Designing an antibody Fv against a Cytophagales HPt domain

The site on this HPt domain-containing protein from Cytophagales posed a problem of mixed chemistry. Its largely helical surface set many acidic side chains beside aliphatic patches and a few basic residues. Covering such a surface strips water from charged groups, a cost that a binder has to recover through its own interactions.

The target sequence: MLQLTNINYQMVLEMAEGEKDFEIELLEAIVNSVIDLRNKYVEGILGQNEEMIMQARHKIKPTLSLFGLEKLSSVIEEGKIILGENNMIGPETDRHKTEFIEAVEDLIEEINQIDK

The starting Fv: VH: QVQLQESGPGLVKPSETLSLTCTVSGGYSEDIVWSWIRQPPGKGLEWIGYIRFSIRTYYNPSLKSRVTISVDTAKNQFSLNLNSVTAADTAVYYCARLPSYFYEDYQNVLYIDVWGQGTPVTVSS VL: DIVMTQSPLSLPVTPGEPASMSCRSSQSKGIVKREQGADWYLQKPGQSPQLLIYLTSTLASGVSDRFSGSGSGTNFTLKISRVEAEDVGVYYCMQIRSRTLTFGPGTKVDIK

A model of the two together, with the target as the first chain:
């Protein structure tokens, strides 16, 4: 059995209620949501657009809690401090951007290990 | 202009560790992906692994248990350690640079734009 | 794991004539149904490989427009509109999937 650490797969299975097609649909929706998050979050950092970042965080929040995306959620919470304290520039911001991108990619790659 | 140069011993005994270093001149950056590739005599190219952001490593599954890639940022170098070598590890070893782009269609865009000159390594008693 | 194949493995060519070679990758099994592009590298005799084409069809800086790339899904093609003697070497395709790089076995291009 796959060991999934970036997502609470049991919550996905419970919501799908044994329907494999719906499970796949949920996983695809999670992937699409985190890709949209990644694009808007990174664009917001690069453009120093605090509103874009806040909107991206707000939009992803239900997905983070519904599917137990604890690692990604933790990185986003750290970002509130790091980005605010550094005005979205400099080496601490660059490190956070890197960690955020990798957290999103870790989740996507882990979901992609699930067979259809 | 970025240049990559491999260095290390050309001869390694079986069961020992192969250690190589790549020195980067003209453009070291932590945003860049640094990779090792090898080519056994008369054969094709085989990707060994890469390191991203000076800490995130990804390896060829066939080699993963034996390989470590690391960075010395102060010296603008990255290194390869390959444990427990055999004659099958005889090859020309290349270091390589892959620029990292994040905005393409859900995936990073990765390609090798700079190759080192290659260093031959023989595994022999 | 990706399986990459190339065809033909050996391609004799005549200077001034066109040449074509192909590359195929195995199907993805995962939930993410993204199509991946392919890169092409030329290794001339006695040299390190060099990038020709990335993202399936984008020419690398300094590469002659005699080279072109195309493809989609799991099938990719490299074409040389007019072969020159300097085009001799082994052409490798490469694809990235799941953070791993896989090279094809190469197509060896030689003058007839």
């Amino acid at each position: 059995m796959l060991q999934l650490t970036n997502i609470n797969y049991q919550m996905v299975l419970e919501m799908a209620e044994g329907e494999k097609d719906f499970e796949i649909e949920l996983l695809e929706a999670i992937v699409n949501s985190v890709i949209d998050l990644r694009n808007k979050y990174v664009e917001g950092i690069l453009g120093q657009n605090e509103e874009m970042i806040m909107q991206a965080r707000h939009k992803i929040k239900p997905t983070l809690s519904l599917f137990g995306l604890e690692k990604l959620s933790s990185v986003i919470e750290e970002g509130k401090i790091i980005l605010g304290e550094n005005n979205m520039i400099g080496p601490e911001t660059d490190r956070h951007k890197t960690e955020f991108i990798e957290a999103v990619e870790d989740l996507i790659e882990e979901i992609n290990q699930i067979d259809k | 202009q970025v240049q990559l140069q491999e260095s290390g011993p050309g001869l390694v005994k079986p069961s020992e560790t192969l250690s190589l270093t790549c020195t980067v001149s003209g453009g070291y950056s932590e945003d860049i992906v640094w990779s090792w590739i090898r080519q056994p005599p008369g054969k094709g190219l085989e990707w060994i692994g890469y390191i991203r952001f000076s800490i995130r490593t990804y390896y060829n599954p066939s080699l993963k248990s034996r390989v470590t890639i690391s960075v010395d940022t102060a010296k603008n170098q990255f290194s390869l350690n390959l444990n427990s070598v055999t004659a099958a590890d005889t090859a020309v070893y290349y270091c390589a640079r892959l620029p990292s782009y994040f905005y393409e269609d859900y995936q990073n865009v990765l390609y090798i734009d700079v190759w080192g000159q290659g260093t031959p390594v023989t595994v022999s008693s | 794991d990706i399986v990459m194949t190339q065809s033909p493995l050996s391609l004799p060519v005549t200077p001034g004539e066109p040449a074509s070679m192909s590359c195929r990758s195995s199907q993805s099994k995962g939930i993410v149904k993204r199509e991946q592009g392919a890169d092409w590298y030329l290794q001339k005799p006695g040299q390190s490989p060099q990038l020709l084409i990335y993202l399936t069809s984008t020419l690398a800086s300094g590469v002659s427009d005699r080279f072109s790339g195309s493809g989609s899904g799991t099938n990719f093609t490299l074409k040389i509109s007019r072969v020159e003697a300097e085009d001799v070497g082994v052409y490798y395709c490469m694809q990235i999937r799941s953070r791993t790089l896989t090279f094809g076995p190469g197509t060896k291009v030689d003058i007839k």

All structures and binding effects here came from computation rather than experiment. Numbering runs sequentially along each chain, with antibody residues marked VH or VL and unmarked residues belonging to the target.

In the starting model, VH R52, VH R56 and VH Y58 of CDR-H2 converged on target E102, joined by VL R99 of CDR-L3. CDR-H3 reached target R38 and I101. In CDR-L1, VL I31 and VL V32 lay against a patch including target L27 and V31, with backbone hydrogen bonds to N112.

1. VH F102W, in CDR-H3, left predicted affinity about the same. The phenylalanine had rested against target I101, and the larger indole kept that contact while reaching R38. A close approach between VL K33 and target K116, both positive, also disappeared. Neither change brought a net benefit, and the starting Fv remained the working design.

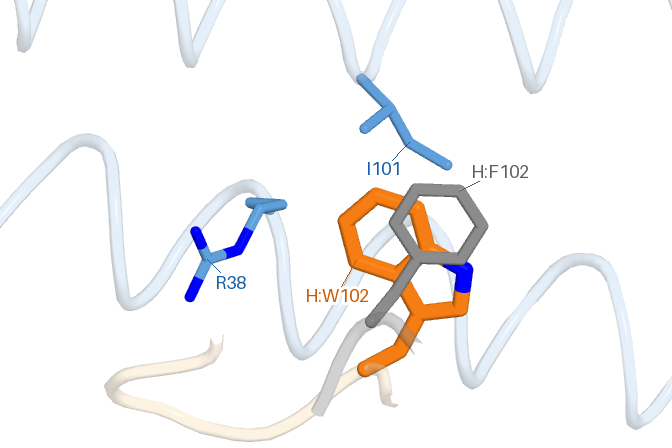
VH F102W is shown with the old side chain in gray, the new one in orange, and target R38 and I101 in blue. In every panel, a dashed line is a polar contact in that particular model; only those that persist from model to model count as bonds in the text.

2. VH R56K, in CDR-H2, came out level in the prediction. The arginine had formed salt bridges with target E102 and D106, whereas lysine only leaned against E102. Keeping a positive charge near these acids may have been enough, even without direct pairing. The swap was not kept.

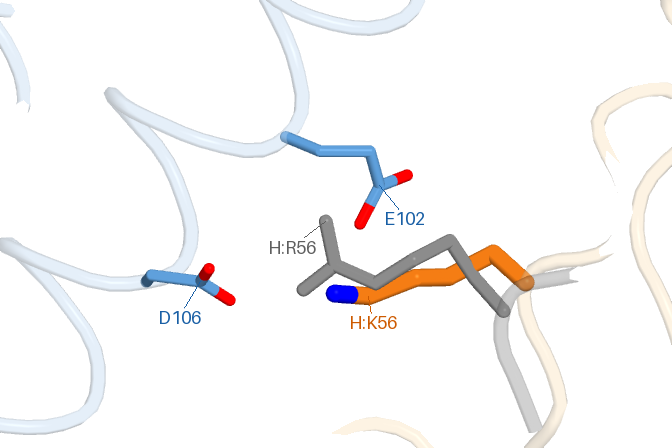
VH R56K is shown beside target E102 and D106.

3. VH Y58A, also in CDR-H2, was predicted to impair binding. Alanine removed both the ring and the hydroxyl of a tyrosine that had hydrogen-bonded to target E102. The design could not be placed reliably on the target, so blaming the lost bond is only an inference. Tyrosine stayed.

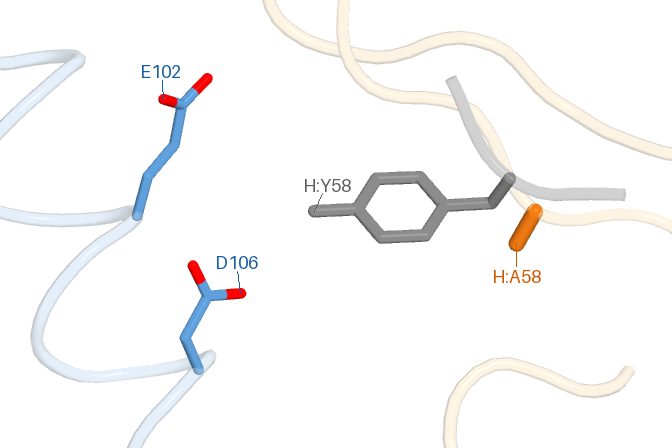
VH Y58A is shown with target E102 and D106.

4. With VL S98L, in CDR-L3, predicted affinity fell. Serine had made a hydrogen bond to target E109, which a leucine side chain cannot do. No trustworthy binding arrangement emerged, but a bulky nonpolar group was plausibly a poor neighbor for the carboxylate. The swap was dropped.

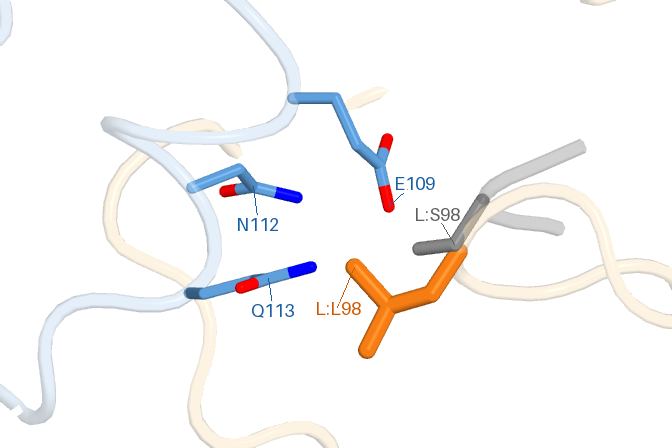
VL S98L is shown near target E109, N112 and Q113.

5. VH Q107H, in CDR-H3, made no appreciable difference to predicted binding. Glutamine had only grazed target R38, and histidine found no consistent partner, although VL R34 gained a contact with target I108. The position seemed to contribute little in this setting, and glutamine was retained.

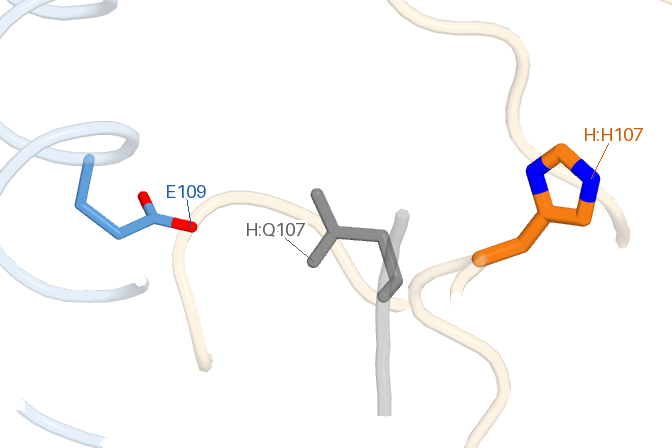
VH Q107H is shown with target E109.

6. Predicted affinity held steady with VH Y106F, in CDR-H3. The tyrosine had made a backbone hydrogen bond with target R38, while phenylalanine merely brushed I35 and R38. The hydroxyl appeared dispensable at this stage, and the working design was unchanged.

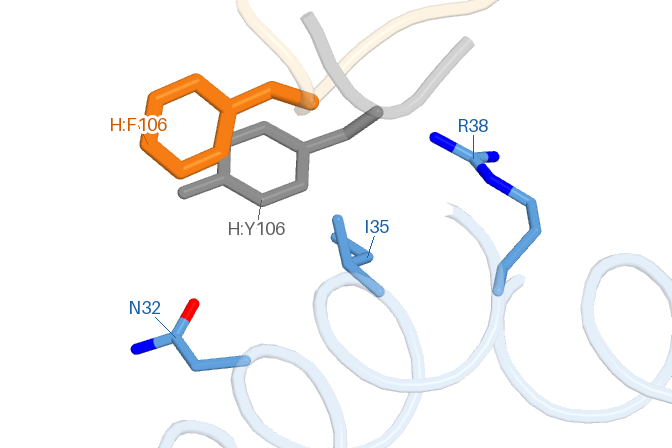
VH Y106F is shown alongside target N32, I35 and R38.

7. VL G30Y, in CDR-L1, finished about even in the prediction. Glycine had scarcely reached the target, whereas tyrosine lay against N112 and made a backbone hydrogen bond with K116. The Fv shifted, bringing VH F53 onto target I101, VH F102 onto R38, and VL R34 into a hydrogen bond with N32. However, VL I31 and VL V32 lost their backbone bonds to target N112. Gains and losses apparently cancelled, and glycine stayed.

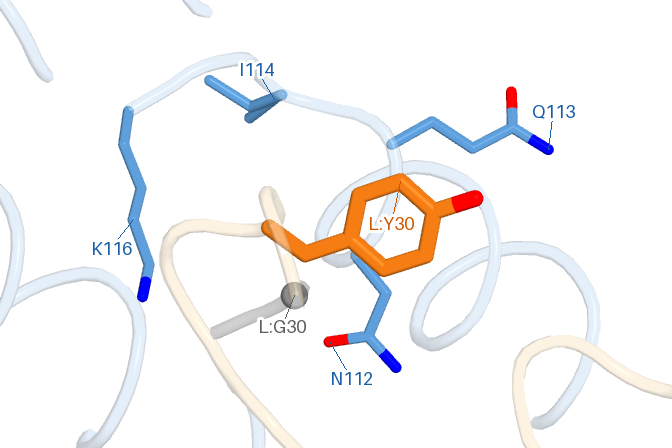
VL G30Y is shown with target N112, Q113, I114 and K116.

8. VL R99Y, in CDR-L3, came out behind in the prediction. Arginine had paired with target E102 and D106 while lying along E105, D106 and E109. Tyrosine offered bulk without charge, probably a poor exchange amid so many acids, although the modelled complex was too uncertain to show its contacts. Arginine was kept.

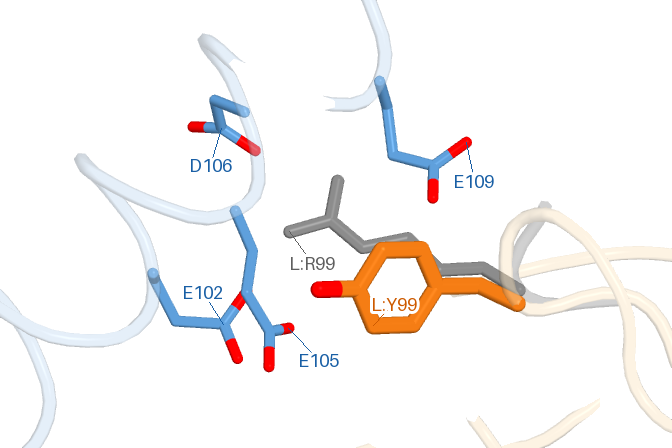
VL R99Y is overlaid on the earlier design's pose, with target E102, E105, D106 and E109.

9. With VH N108Y, in CDR-H3, predicted affinity rose. Asparagine had made only glancing contact with target E105, and tyrosine did little more at E102. Elsewhere, VH F102 gained packing against target V42, VL R99 formed a salt bridge with E109, and VL K33 no longer crowded K116. Against that, VH F53 lost its contact with target E102, and VL S98 its hydrogen bond to E109. The tyrosine's own contacts did not explain the gain, which may have come from this wider resettling. This became the working design.

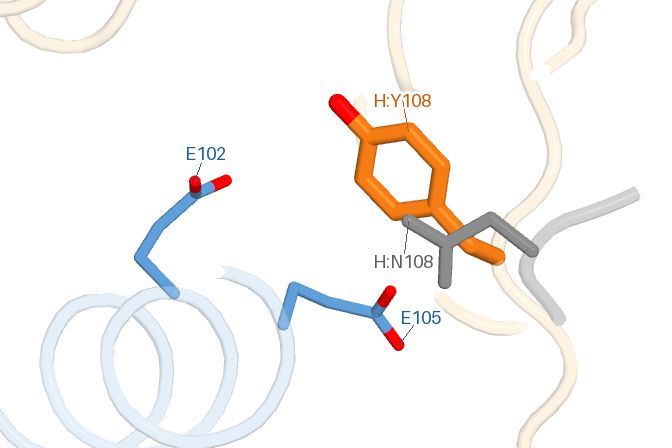
VH N108Y is shown beside target E102 and E105.

10. VH F102L was predicted to improve binding. Phenylalanine had by now been pressing against target R38, V42 and I101, whereas leucine sat lightly near V42, L46, K97 and I101. Its CDR-H3 neighbors did more: VH Q107 settled against target R38, and VH Y108 hydrogen-bonded to T98. A smaller side chain may have let the loop seat better, consistent with the earlier lack of benefit from tryptophan. The swap was carried forward.

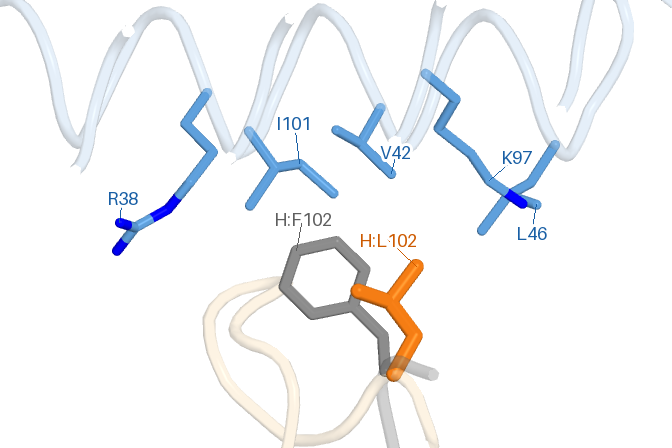
VH F102L is shown among target R38, V42, L46, K97 and I101.

11. VH F53N, in CDR-H2, came out ahead in the prediction. The ring had rested on target T98, which asparagine only skimmed, so the contacts offered no clear explanation. A small polar group may simply have suited these polar surroundings better. The swap joined the working design.

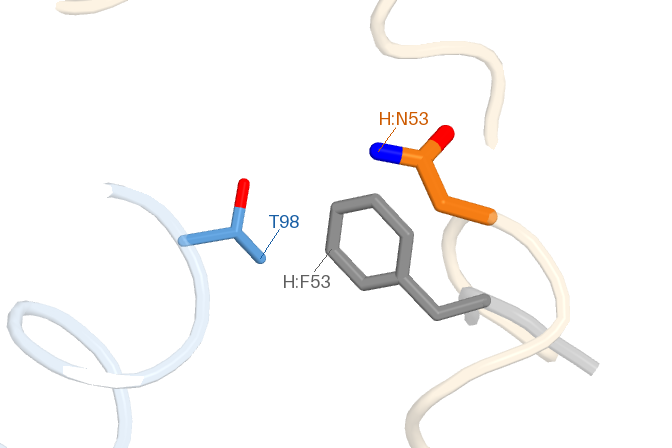
VH F53N is shown next to target T98.

12. Predicted affinity fell with VH Q107G. Glutamine now lay against target R38, and glycine kept only a faint touch on R38 and E105. VH D105 lost its hydrogen bonds to target R38 and N39, and VH Y106 came away from N39. VH E30 also approached the like-charged target D94, and new packing by VH Y58 and VH L102 did not compensate. Histidine had been tolerated when this position was hardly engaged, but glycine probably removed a now useful contact and loosened the loop. Glutamine stayed.

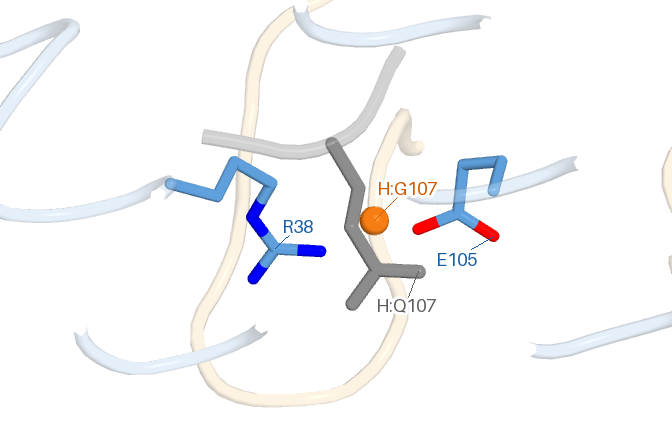
VH Q107G is shown with target R38 and E105.

13. VL R34L, in CDR-L1, left predicted binding essentially unchanged. Arginine had formed a salt bridge with target E105 and rested on I108, but it also sat close to the positive R38. Leucine made no lasting contact, and VH R56 lost its salt bridge to target E102. Relief from repulsion may have offset the lost attractions. The swap was not adopted.

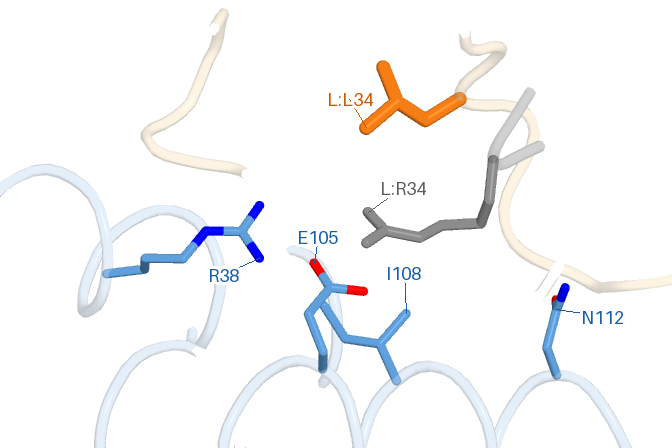
VL R34L is shown near target R38, E105, I108 and N112.

14. VL S98L, now made in the updated working design, came out far behind in the prediction. Serine was only just touching target E109, whereas leucine pressed against it. VL R99 also gained packing there, VH R52 did so on target E102, and VH E30 paired with R95, none of which explained the drop. Since leucine was disfavored whether or not serine had been hydrogen-bonded, crowding a carboxylate with nonpolar bulk seemed a plausible common cause. Serine was retained.

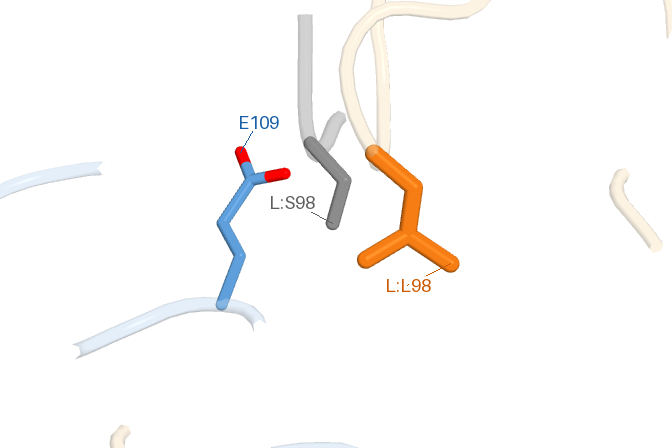
VL S98L is shown beside target E109.

15. With VL R99I, predicted affinity fell sharply. Arginine had been salt-bridged to target E102 and D106 and had lain against E105 and D106. The isoleucine design yielded no dependable placement. With aromatic and aliphatic replacements both disfavored, the position probably depended on arginine's charge and reach. The swap was discarded.

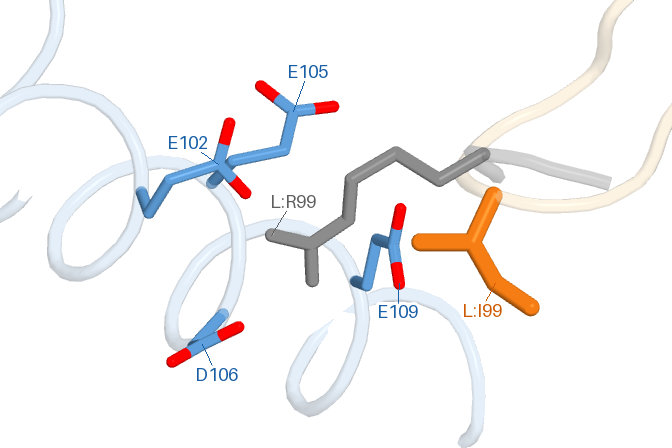
VL R99I is overlaid on the earlier design's pose, with target E102, E105, D106 and E109.

16. VH R52T, in CDR-H2, was predicted to bind about as well as the working design. Threonine replaced the salt bridge to target E102 with a hydrogen bond. VH D31 gained a salt bridge to target K97 but also came against the like-charged D94. Meanwhile, VH R56 lost its pairing with target E99, VH D105 its hydrogen bond to N39, and VH Y106 its contact with V42. The exchanges appeared to balance, and arginine stayed.

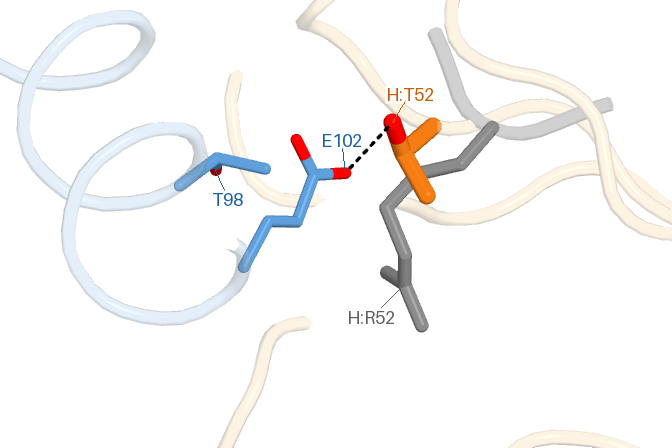
VH R52T is shown with target T98 and E102.

The best design overall was VH F53N+F102L+N108Y, with VL unchanged. It came out far ahead of the starting Fv in the prediction, with moderate confidence in the modelled interface.

Its sequence: VH: QVQLQESGPGLVKPSETLSLTCTVSGGYSEDIVWSWIRQPPGKGLEWIGYIRNSIRTYYNPSLKSRVTISVDTAKNQFSLNLNSVTAADTAVYYCARLPSYLYEDYQYVLYIDVWGQGTPVTVSS VL: DIVMTQSPLSLPVTPGEPASMSCRSSQSKGIVKREQGADWYLQKPGQSPQLLIYLTSTLASGVSDRFSGSGSGTNFTLKISRVEAEDVGVYYCMQIRSRTLTFGPGTKVDIK

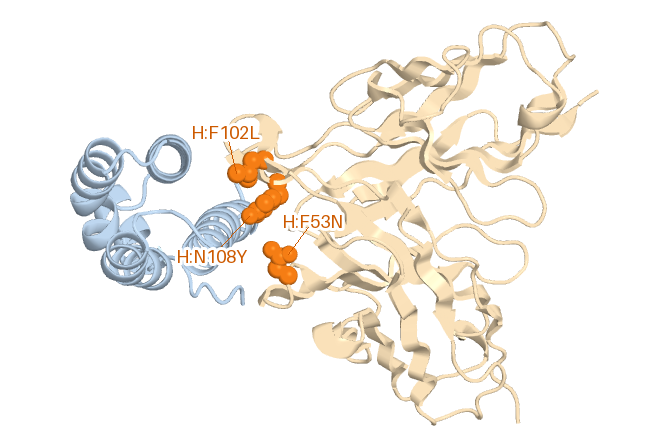
The whole final complex is shown with the target in pale blue, the binder in pale orange, and the side chains of VH F53N+F102L+N108Y as orange spheres.

At the target's acidic face, the predictions favored positive charge and hydrogen-bond donors around E102 and D106. The clearest preferences were arginine at VL 99 and tyrosine at VH 58. Their neighbors were more forgiving, with lysine tolerated at VH 56 and threonine at VH 52. Small polar side chains were preferred to the hydrophobic alternatives at VH 53 and VL 98.

In CDR-H3, the favored combination was leucine at VH 102 near target I101, tyrosine at VH 108 against T98 and I101, and glutamine at VH 107 on R38. Alongside them, VH D105 hydrogen-bonded to target R38 and N39, and VH Y106 covered N39, V42, E43 and L46. VL I31 and VL V32 supplied aliphatic packing and backbone bonds to target N112, although neither was varied.

The predictions argued against uncharged bulk at VL 99, leucine at VL 98, and stripping back the side chains at VH 58 or VH 107. Extra contact from a larger residue did not by itself raise predicted affinity, so each swap was best judged together with what its neighbors gained or lost.